Target, UPF0319 protein VF_1616 from Aliivibrio fischeri: AIQLTVPDEVELILVDNQEVKLESSFFSTTSTLDLENGKHQIVFRYNPVFKQGKDNIIVSSDIIVSTFSAEDKEISFKFPTYNSPEKAKAFNRDLNWELIDKNNNSIPFAQSQLIYNGMQVGRNIQFEVAKFNTTEHPAAFKEGMVTVTHKEIKNEQGDNTAEQMLHYWYEKADQATKERFLKSITNK

Starting nanobody (VHH), numbered sequentially along the chain: QLQLVESGGGLVQAGGSMRLSCAASGTSYPYVMGWHRQAPGKQRELVAKIQYSNLYYDDSVKGRFTISRDNTKNTVYLQMNSLKVEDTAVYYCAARIRGLAREAYWGQGTQVTVSS

The predicted pose of the binder on its target:
Amino acid sequence: AIQLTVPDEVELILVDNQEVKLESSFFSTTSTLDLENGKHQIVFRYNPVFKQGKDNIIVSSDIIVSTFSAEDKEISFKFPTYNSPEKAKAFNRDLNWELIDKNNNSIPFAQSQLIYNGMQVGRNIQFEVAKFNTTEHPAAFKEGMVTVTHKEIKNEQGDNTAEQMLHYWYEKADQATKERFLKSITNK
Amino acid sequence: QLQLVESGGGLVQAGGSMRLSCAASGTSYPYVMGWHRQAPGKQRELVAKIQYSNLYYDDSVKGRFTISRDNTKNTVYLQMNSLKVEDTAVYYCAARIRGLAREAYWGQGTQVTVSS
Repeated sequence: AIQLTVPDEVELILVDNQEVKLESSFFSTTSTLDLENGKHQIVFRYNPVFKQGKDNIIVSSDIIVSTFSAEDKEISFKFPTYNSPEKAKAFNRDLNWELIDKNNNSIPFAQSQLIYNGMQVGRNIQFEVAKFNTTEHPAAFKEGMVTVTHKEIKNEQGDNTAEQMLHYWYEKADQATKERFLKSITNK
Repeated sequence: QLQLVESGGGLVQAGGSMRLSCAASGTSYPYVMGWHRQAPGKQRELVAKIQYSNLYYDDSVKGRFTISRDNTKNTVYLQMNSLKVEDTAVYYCAARIRGLAREAYWGQGTQVTVSS
């Protein structure tokens, strides 16, 4: 099994495209997540905090998607040390964090950022990750996906991502869900 | 170095609502904030906590209480609806900062009394 240690600065959002429920204890300073051996995708923000006078400033990163494989490892995060909010902004450009085992050896991974130009209110990160996972990016997580390929999706769709994702999820939905959706878009 | 100040407690009839507030001030950032309560003769128990988008509620308050945090202040709120006599307790704001493992900062507490 894999044991992933999540520090306070890491906002772990999804693992293997499922929401994460962290430990209920108020006094734990880190959270630990148990994973089966093999390939996993984690989705998180890095949230370093700085003092500026009496106030606290959080310099939140973009959402990071990372895919890695491990077996029987204790894994933790390693982030650069930043001395100021301005320097911490470089994290989104440099992405110079690591996954390390208990001996401080680096664990290889692929990563990408989810850039969202819309309003943060109503943002659906799970949907964005599902869309990202349909790409050929090395950090895309294919495990558990339906066997429909990007090639088939492109052949059936127009030239925009929204249309591609509508077709993808419609094909995966069960019959009851399909019926409710069709009724909703036909004013019924 | 973190100070927590609760407000909003008092007397309310069963079925009523009440909102508690807790303002944090100081040089440390509270990564986790939450509410505990202690009824007479009982141990202090966790009621709700918030860390980023992760929320926790004790089973006895689920669906009735809502914790939230002001994204522009270090202030946490507890909205208590459908109050019951058994919710009577001193409610304590708690916060945990980075680097103080297994320790928390506590407010002085605010009394919530629910009468029938």

All structures and binding effects described here are computed predictions, and none has been measured.

## Variant 1

Problem: Does the binder bind the target better with S28D+R98L, in CDR1 and CDR3?

Solution: Yes, predicted binding is slightly better, and this variant becomes the working design. Binder Arg98 forms a salt bridge with target Glu9, whereas Leu98 packs against target Asp8, Glu9 and Val49. Binder Asp28 hydrogen-bonds to target Asn56, which Ser28 only grazes. The broader packing and new bond may outweigh the lost charge pair, but neither edit can be credited alone.

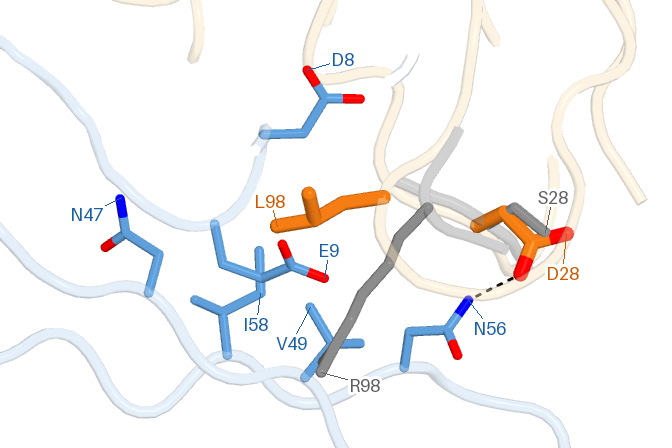
S28D+R98L near target Asp8, Glu9, Val49 and Asn56, with the old binder overlaid on the new pose, old side chains gray, new ones orange and target residues blue. Only one of the repeated predictions is pictured each time, with dashes for its possible hydrogen bonds; the description keeps to bonds found in a majority of the models.

## Variant 2

Problem: If Y31F+R102S, in CDR1 and CDR3, were the only difference from the working design, would binding remain the same?

Solution: Yes, it is predicted to remain about the same, and neither edit is kept. Lacking the tyrosine hydroxyl, binder Phe31 loses a hydrogen bond to target Asp8 but still packs there. Binder Ser102 trades the arginine's contact with target Thr29 for packing against target Phe27 and a hydrogen bond to its backbone. These gains and losses may cancel.

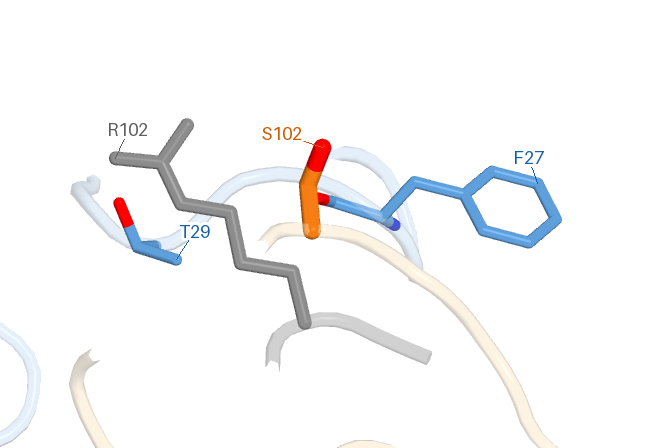
R102S beside target Phe27 and Thr29.

## Variant 3

Problem: If V32F is introduced in CDR1, does binding go down?

Solution: Yes, predicted binding drops, so the working design keeps Val32. That valine rests against target Phe26, a loop residue surrounded by several binder side chains. Binder Phe32 contacts target Asp8 instead, and neighboring Tyr31 loses its hydrogen bond to that aspartate. A rigid ring is probably too bulky for the space the valine occupies.

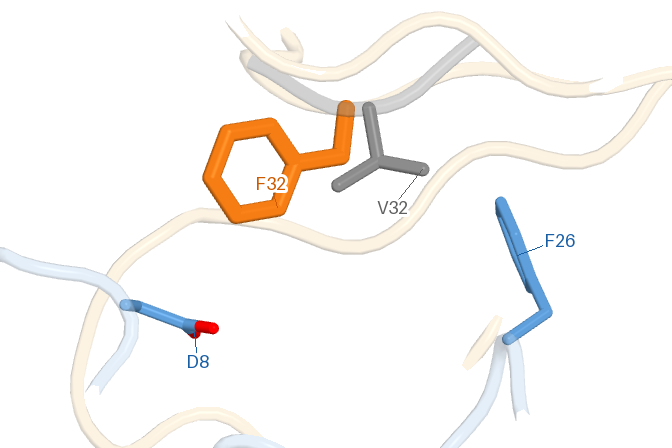
V32F with target Asp8 and Phe26.

## Variant 4

Problem: What happens to binding when the binder carries N54W in CDR2?

Solution: Binding is predicted to deteriorate, and the edit is dropped. Binder Asn54 lies at the margin of the interface, just brushing target Val20 and Leu22. The tryptophan variant cannot be placed reliably on the target. Its large ring may be hard to accommodate, but there are no dependable contacts to confirm this.

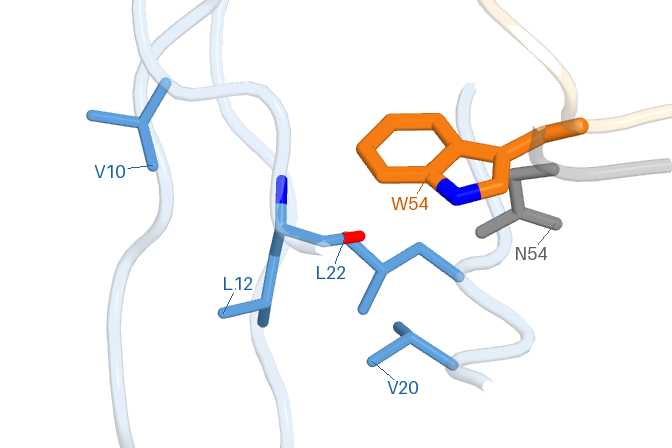
N54W near target Val10, Leu12, Val20 and Leu22.

## Variant 5

Problem: In what direction, if any, would T27D in CDR1 move binding?

Solution: In neither direction: predicted binding stays roughly put, and Thr27 remains. Binder Thr27 hydrogen-bonds to the backbone of target Lys54, while Asp27 uses its own backbone to bond to target Lys51. The added negative charge forms no salt bridge, which may be why it brings no benefit.

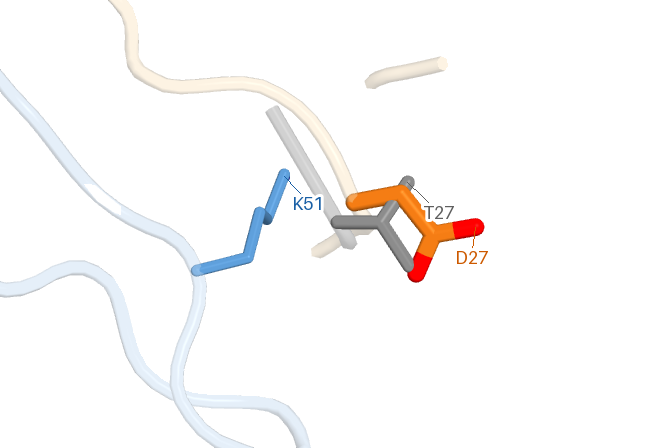
T27D near target Lys51, with the old binder overlaid on the new pose.

## Variant 6

Problem: Does the G34V+L98W variant, edited in CDR1 and CDR3, hold onto the target as well as the working design?

Solution: No, it is predicted to hold on far less well, and both edits are discarded. In the working design, Gly34 lies just within reach of target Phe26, and Leu98 fits against target Asp8, Glu9 and Val49. Both edits add bulk, so crowding is plausible at either site. The modelled complex is too uncertain to show the cause.

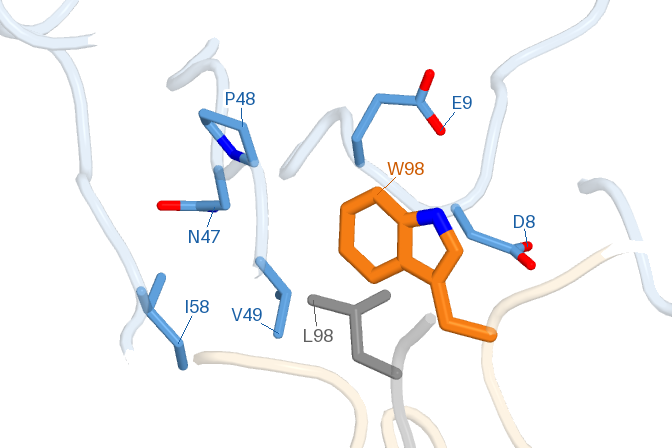
L98W among target Asp8, Glu9, Asn47, Pro48, Val49 and Ile58.

## Variant 7

Problem: Does the binder bind better with K49M+L98N, in CDR2 and CDR3?

Solution: No, predicted binding is about the same, and the working design stands. Binder Met49 loses the lysine's hydrogen bond to target Ser24, but keeps contact with target Phe26 and adds Leu22. Binder Asn98 gives up the leucine's packing and only skims target Asp8. The binder also shifts, breaking the salt bridge from its Arg96 to target Asp8. New packing, including binder Tyr29 against target Val49 and Asn56, may compensate.

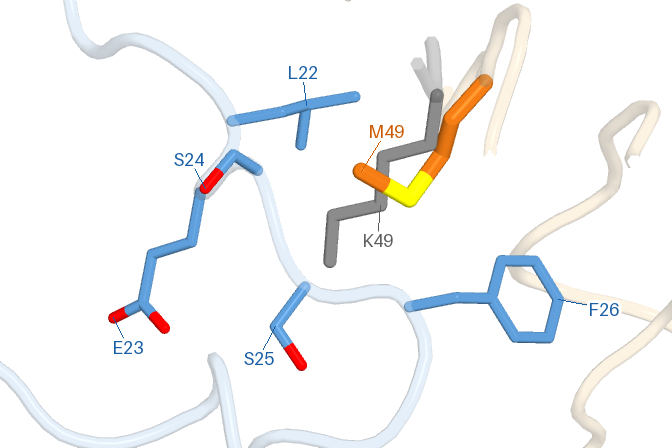
K49M beside the target loop from Leu22 to Phe26.

## Variant 8

Problem: If Y31F+A101G, in CDR1 and CDR3, were the only difference from the working design, would binding remain the same?

Solution: No, predicted binding increases greatly, and this variant becomes the working design. Binder Phe31 stays against target Asp8 without the tyrosine's hydrogen bond. Binder Gly101 lightly touches target Thr29, whereas Ala101 has no consistent contact. Elsewhere, binder Asn54 gains a hydrogen bond to the backbone of target Leu12, and binder Leu98 reaches target Ile58.

These modest changes do not fully explain so large a gain. Glycine may let CDR3 settle more comfortably, and Y31F brings no gain alongside R102S, but neither edit is tested alone.

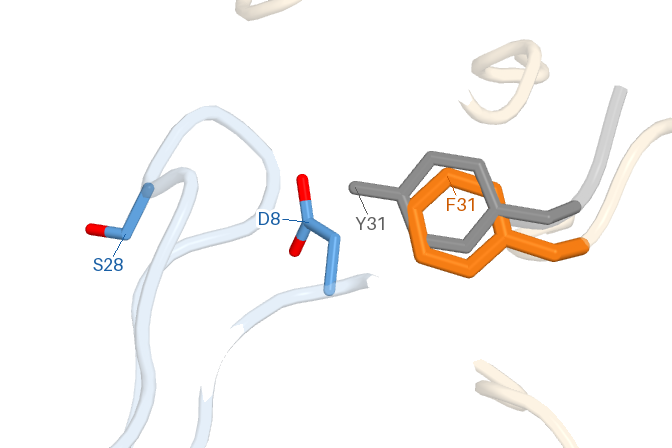
Y31F with target Asp8 and Ser28.

## Variant 9

Problem: If T27N is introduced in CDR1, does binding go down?

Solution: No, predicted binding holds steady, and the edit is not adopted. In the current working design, Thr27 hydrogen-bonds to target Asp55, while its replacement Asn27 finds no lasting partner. Together with T27D, this suggests that contacts from this binder position contribute little.

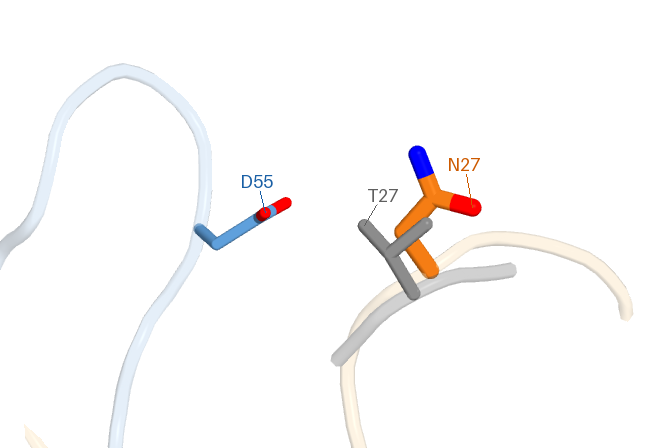
T27N near target Asp55.

## Variant 10

Problem: What happens to binding when the binder carries R96L in CDR3?

Solution: Binding is expected to deteriorate, so Arg96 stays. This binder arginine forms a salt bridge with target Asp8, hydrogen-bonds to the backbone of target Phe26 and Ser28, and packs against target Phe26 and Phe27. Leucine preserves only the packing. The arginine's charged tip probably matters because it ties two target loops to the binder at once.

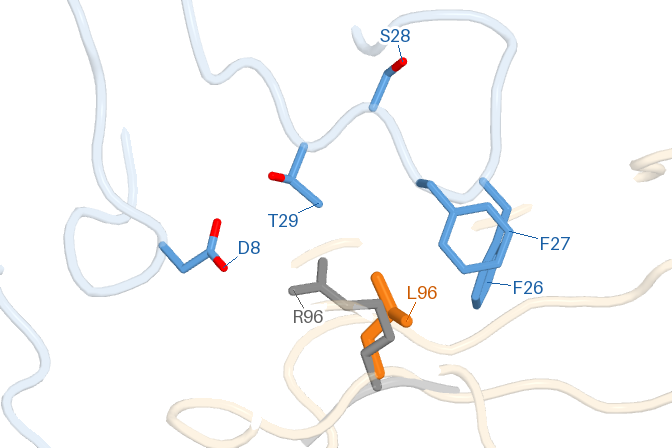
R96L among target Asp8, Phe26, Phe27, Ser28 and Thr29.

## Variant 11

Problem: In what direction, if any, would R102M in CDR3 move binding?

Solution: Computed binding moves in no clear direction, and the working design keeps Arg102. The arginine hydrogen-bonds to the backbone of target Phe27, while methionine packs against that residue. A flexible nonpolar chain suits an aromatic neighbor, so one contact may simply substitute for the other.

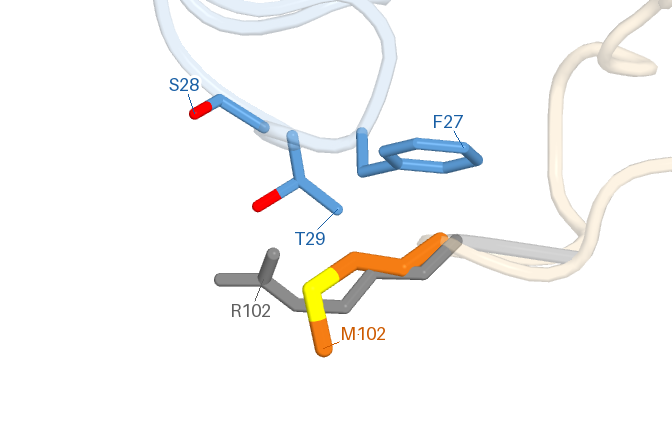
R102M beside target Phe27, Ser28 and Thr29.

## Variant 12

Problem: Does the Y29V+G101W variant, edited in CDR1 and CDR3, still hold onto the target as well as before?

Solution: No, its predicted hold is far weaker, and neither edit is kept. Binder position 29 has no stable target contact as tyrosine or valine, and binder Trp101 loses the glycine's faint contact with target Thr29. Meanwhile, binder Arg96 stops packing against target Phe26, and binder Arg102 comes near the like charge of target Lys51. Tryptophan may distort CDR3, although an effect of Y29V cannot be excluded.

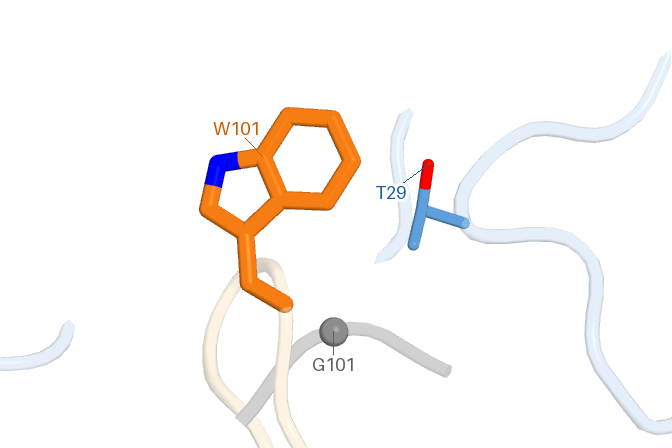
G101W near target Thr29.

## Variant 13

Problem: Does the binder bind better with N54I in CDR2?

Solution: No, modelled binding is about the same, so Asn54 remains. Binder Asn54 hydrogen-bonds to the backbone of target Leu12 and Val20 and rests against Leu22. Isoleucine cannot make those side-chain bonds, but packs against target Val20 and Leu22. This patch seems to accept polar or nonpolar residues of moderate size, though not the much larger tryptophan.

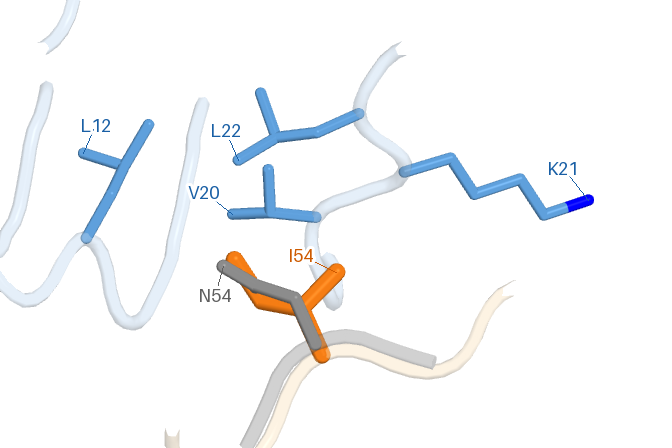
N54I with target Leu12, Val20, Lys21 and Leu22.

## Variant 14

Problem: If L98Q in CDR3 were the only difference from the working design, would binding remain the same?

Solution: No, predicted binding decreases sharply, and Leu98 stays. This binder leucine now packs against target Asp8, Glu9, Asn47, Val49 and Ile58, and its backbone bonds to target Asn56. Glutamine offers only a hydrogen bond to target Glu9, and the binder shifts position.

Losing nonpolar contact with target Val49 and Ile58 probably hurts. Yet polar Asn98 is tolerated alongside K49M in an earlier working design, so the importance of leucine seems to depend on the surrounding sequence.

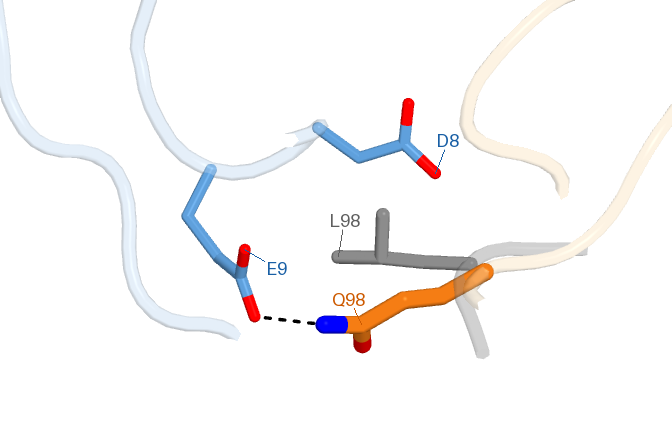
L98Q near target Asp8 and Glu9, with the old binder overlaid on the new pose.

## Variant 15

Problem: If Q51H+R102F is introduced, in CDR2 and CDR3, does binding go down?

Solution: Yes, predicted binding drops steeply, and both edits are set aside. Binder Gln51 only grazes target Asp8, Ser24 and Ser31. Its replacement His51 packs against target Asp8 and bonds to its backbone, while binder Tyr52 loses its own bond there. Binder Phe102 packs against target Phe27 in place of the arginine's hydrogen bond, and binder Arg96 loses contact with that residue. Either new ring may displace a useful neighbor, but their effects cannot be separated.

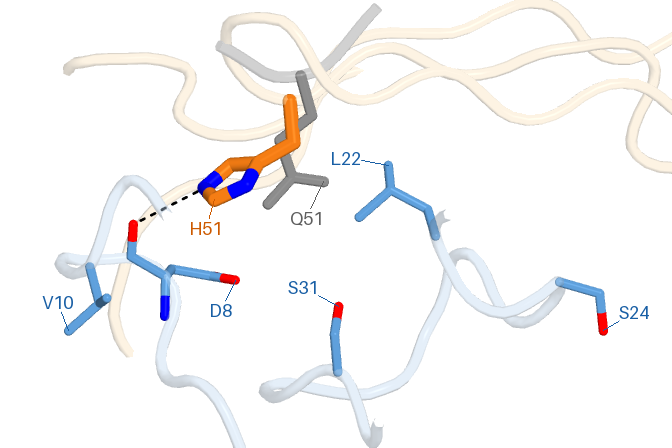
Q51H among target Asp8, Val10, Leu22, Ser24 and Ser31.

## Variant 16

Problem: What happens to binding when the binder carries V32L in CDR1?

Solution: Binding is predicted to improve slightly, and the edit joins the working design. Like valine, binder Leu32 sits against target Phe26. Hydrogen bonds from binder Lys49 and Asn54 to the target backbone at Ser25 and Leu12 are lost. The slightly longer leucine may fill the space more snugly, whereas phenylalanine at this position loses the contact.

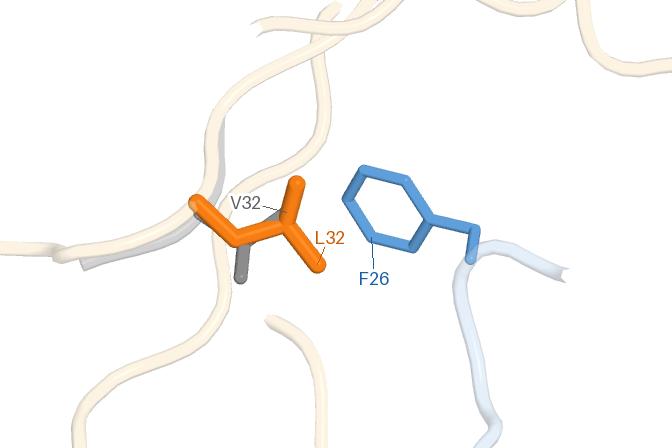
V32L beside target Phe26.

## What the predictions favor

The best design overall carries S28D+Y31F+V32L+R98L+A101G. It is predicted to bind far better than the start, with moderate confidence in its modelled interface.

Final sequence: QLQLVESGGGLVQAGGSMRLSCAASGTDYPFLMGWHRQAPGKQRELVAKIQYSNLYYDDSVKGRFTISRDNTKNTVYLQMNSLKVEDTAVYYCAARILGLGREAYWGQGTQVTVSS

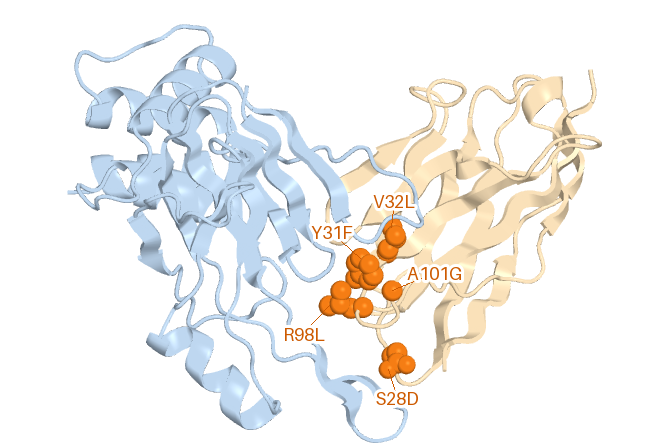
The whole final complex, with the target pale blue, the binder pale orange and side chains that differ from the start as orange spheres.

The predictions favor a binder that encloses the target's two loop phenylalanines. Binder Leu32, His36, Leu46, Lys49, Ala94 and Arg96 surround target Phe26, while binder Ala104 and Trp106 meet target Phe27. A medium aliphatic side chain does best at binder position 32.

Around target Asp8, they favor binder Arg96 for its salt bridge and its bonds to the neighboring loop, supported by packing from binder Phe31 and a hydrogen bond from binder Tyr52. Leucine is preferred at binder position 98, where it reaches target Val49 and Ile58, and Gly101 is favored in combination with Phe31. Binder positions 27, 54 and 102 tolerate some changes in chemistry.

The predictions argue against large rings at binder positions 32 and 54, leucine at 96 and glutamine at 98. They also strongly disfavor G34V+L98W, Y29V+G101W and Q51H+R102F, each of which puts a bulky aromatic residue into CDR3 alongside another edit.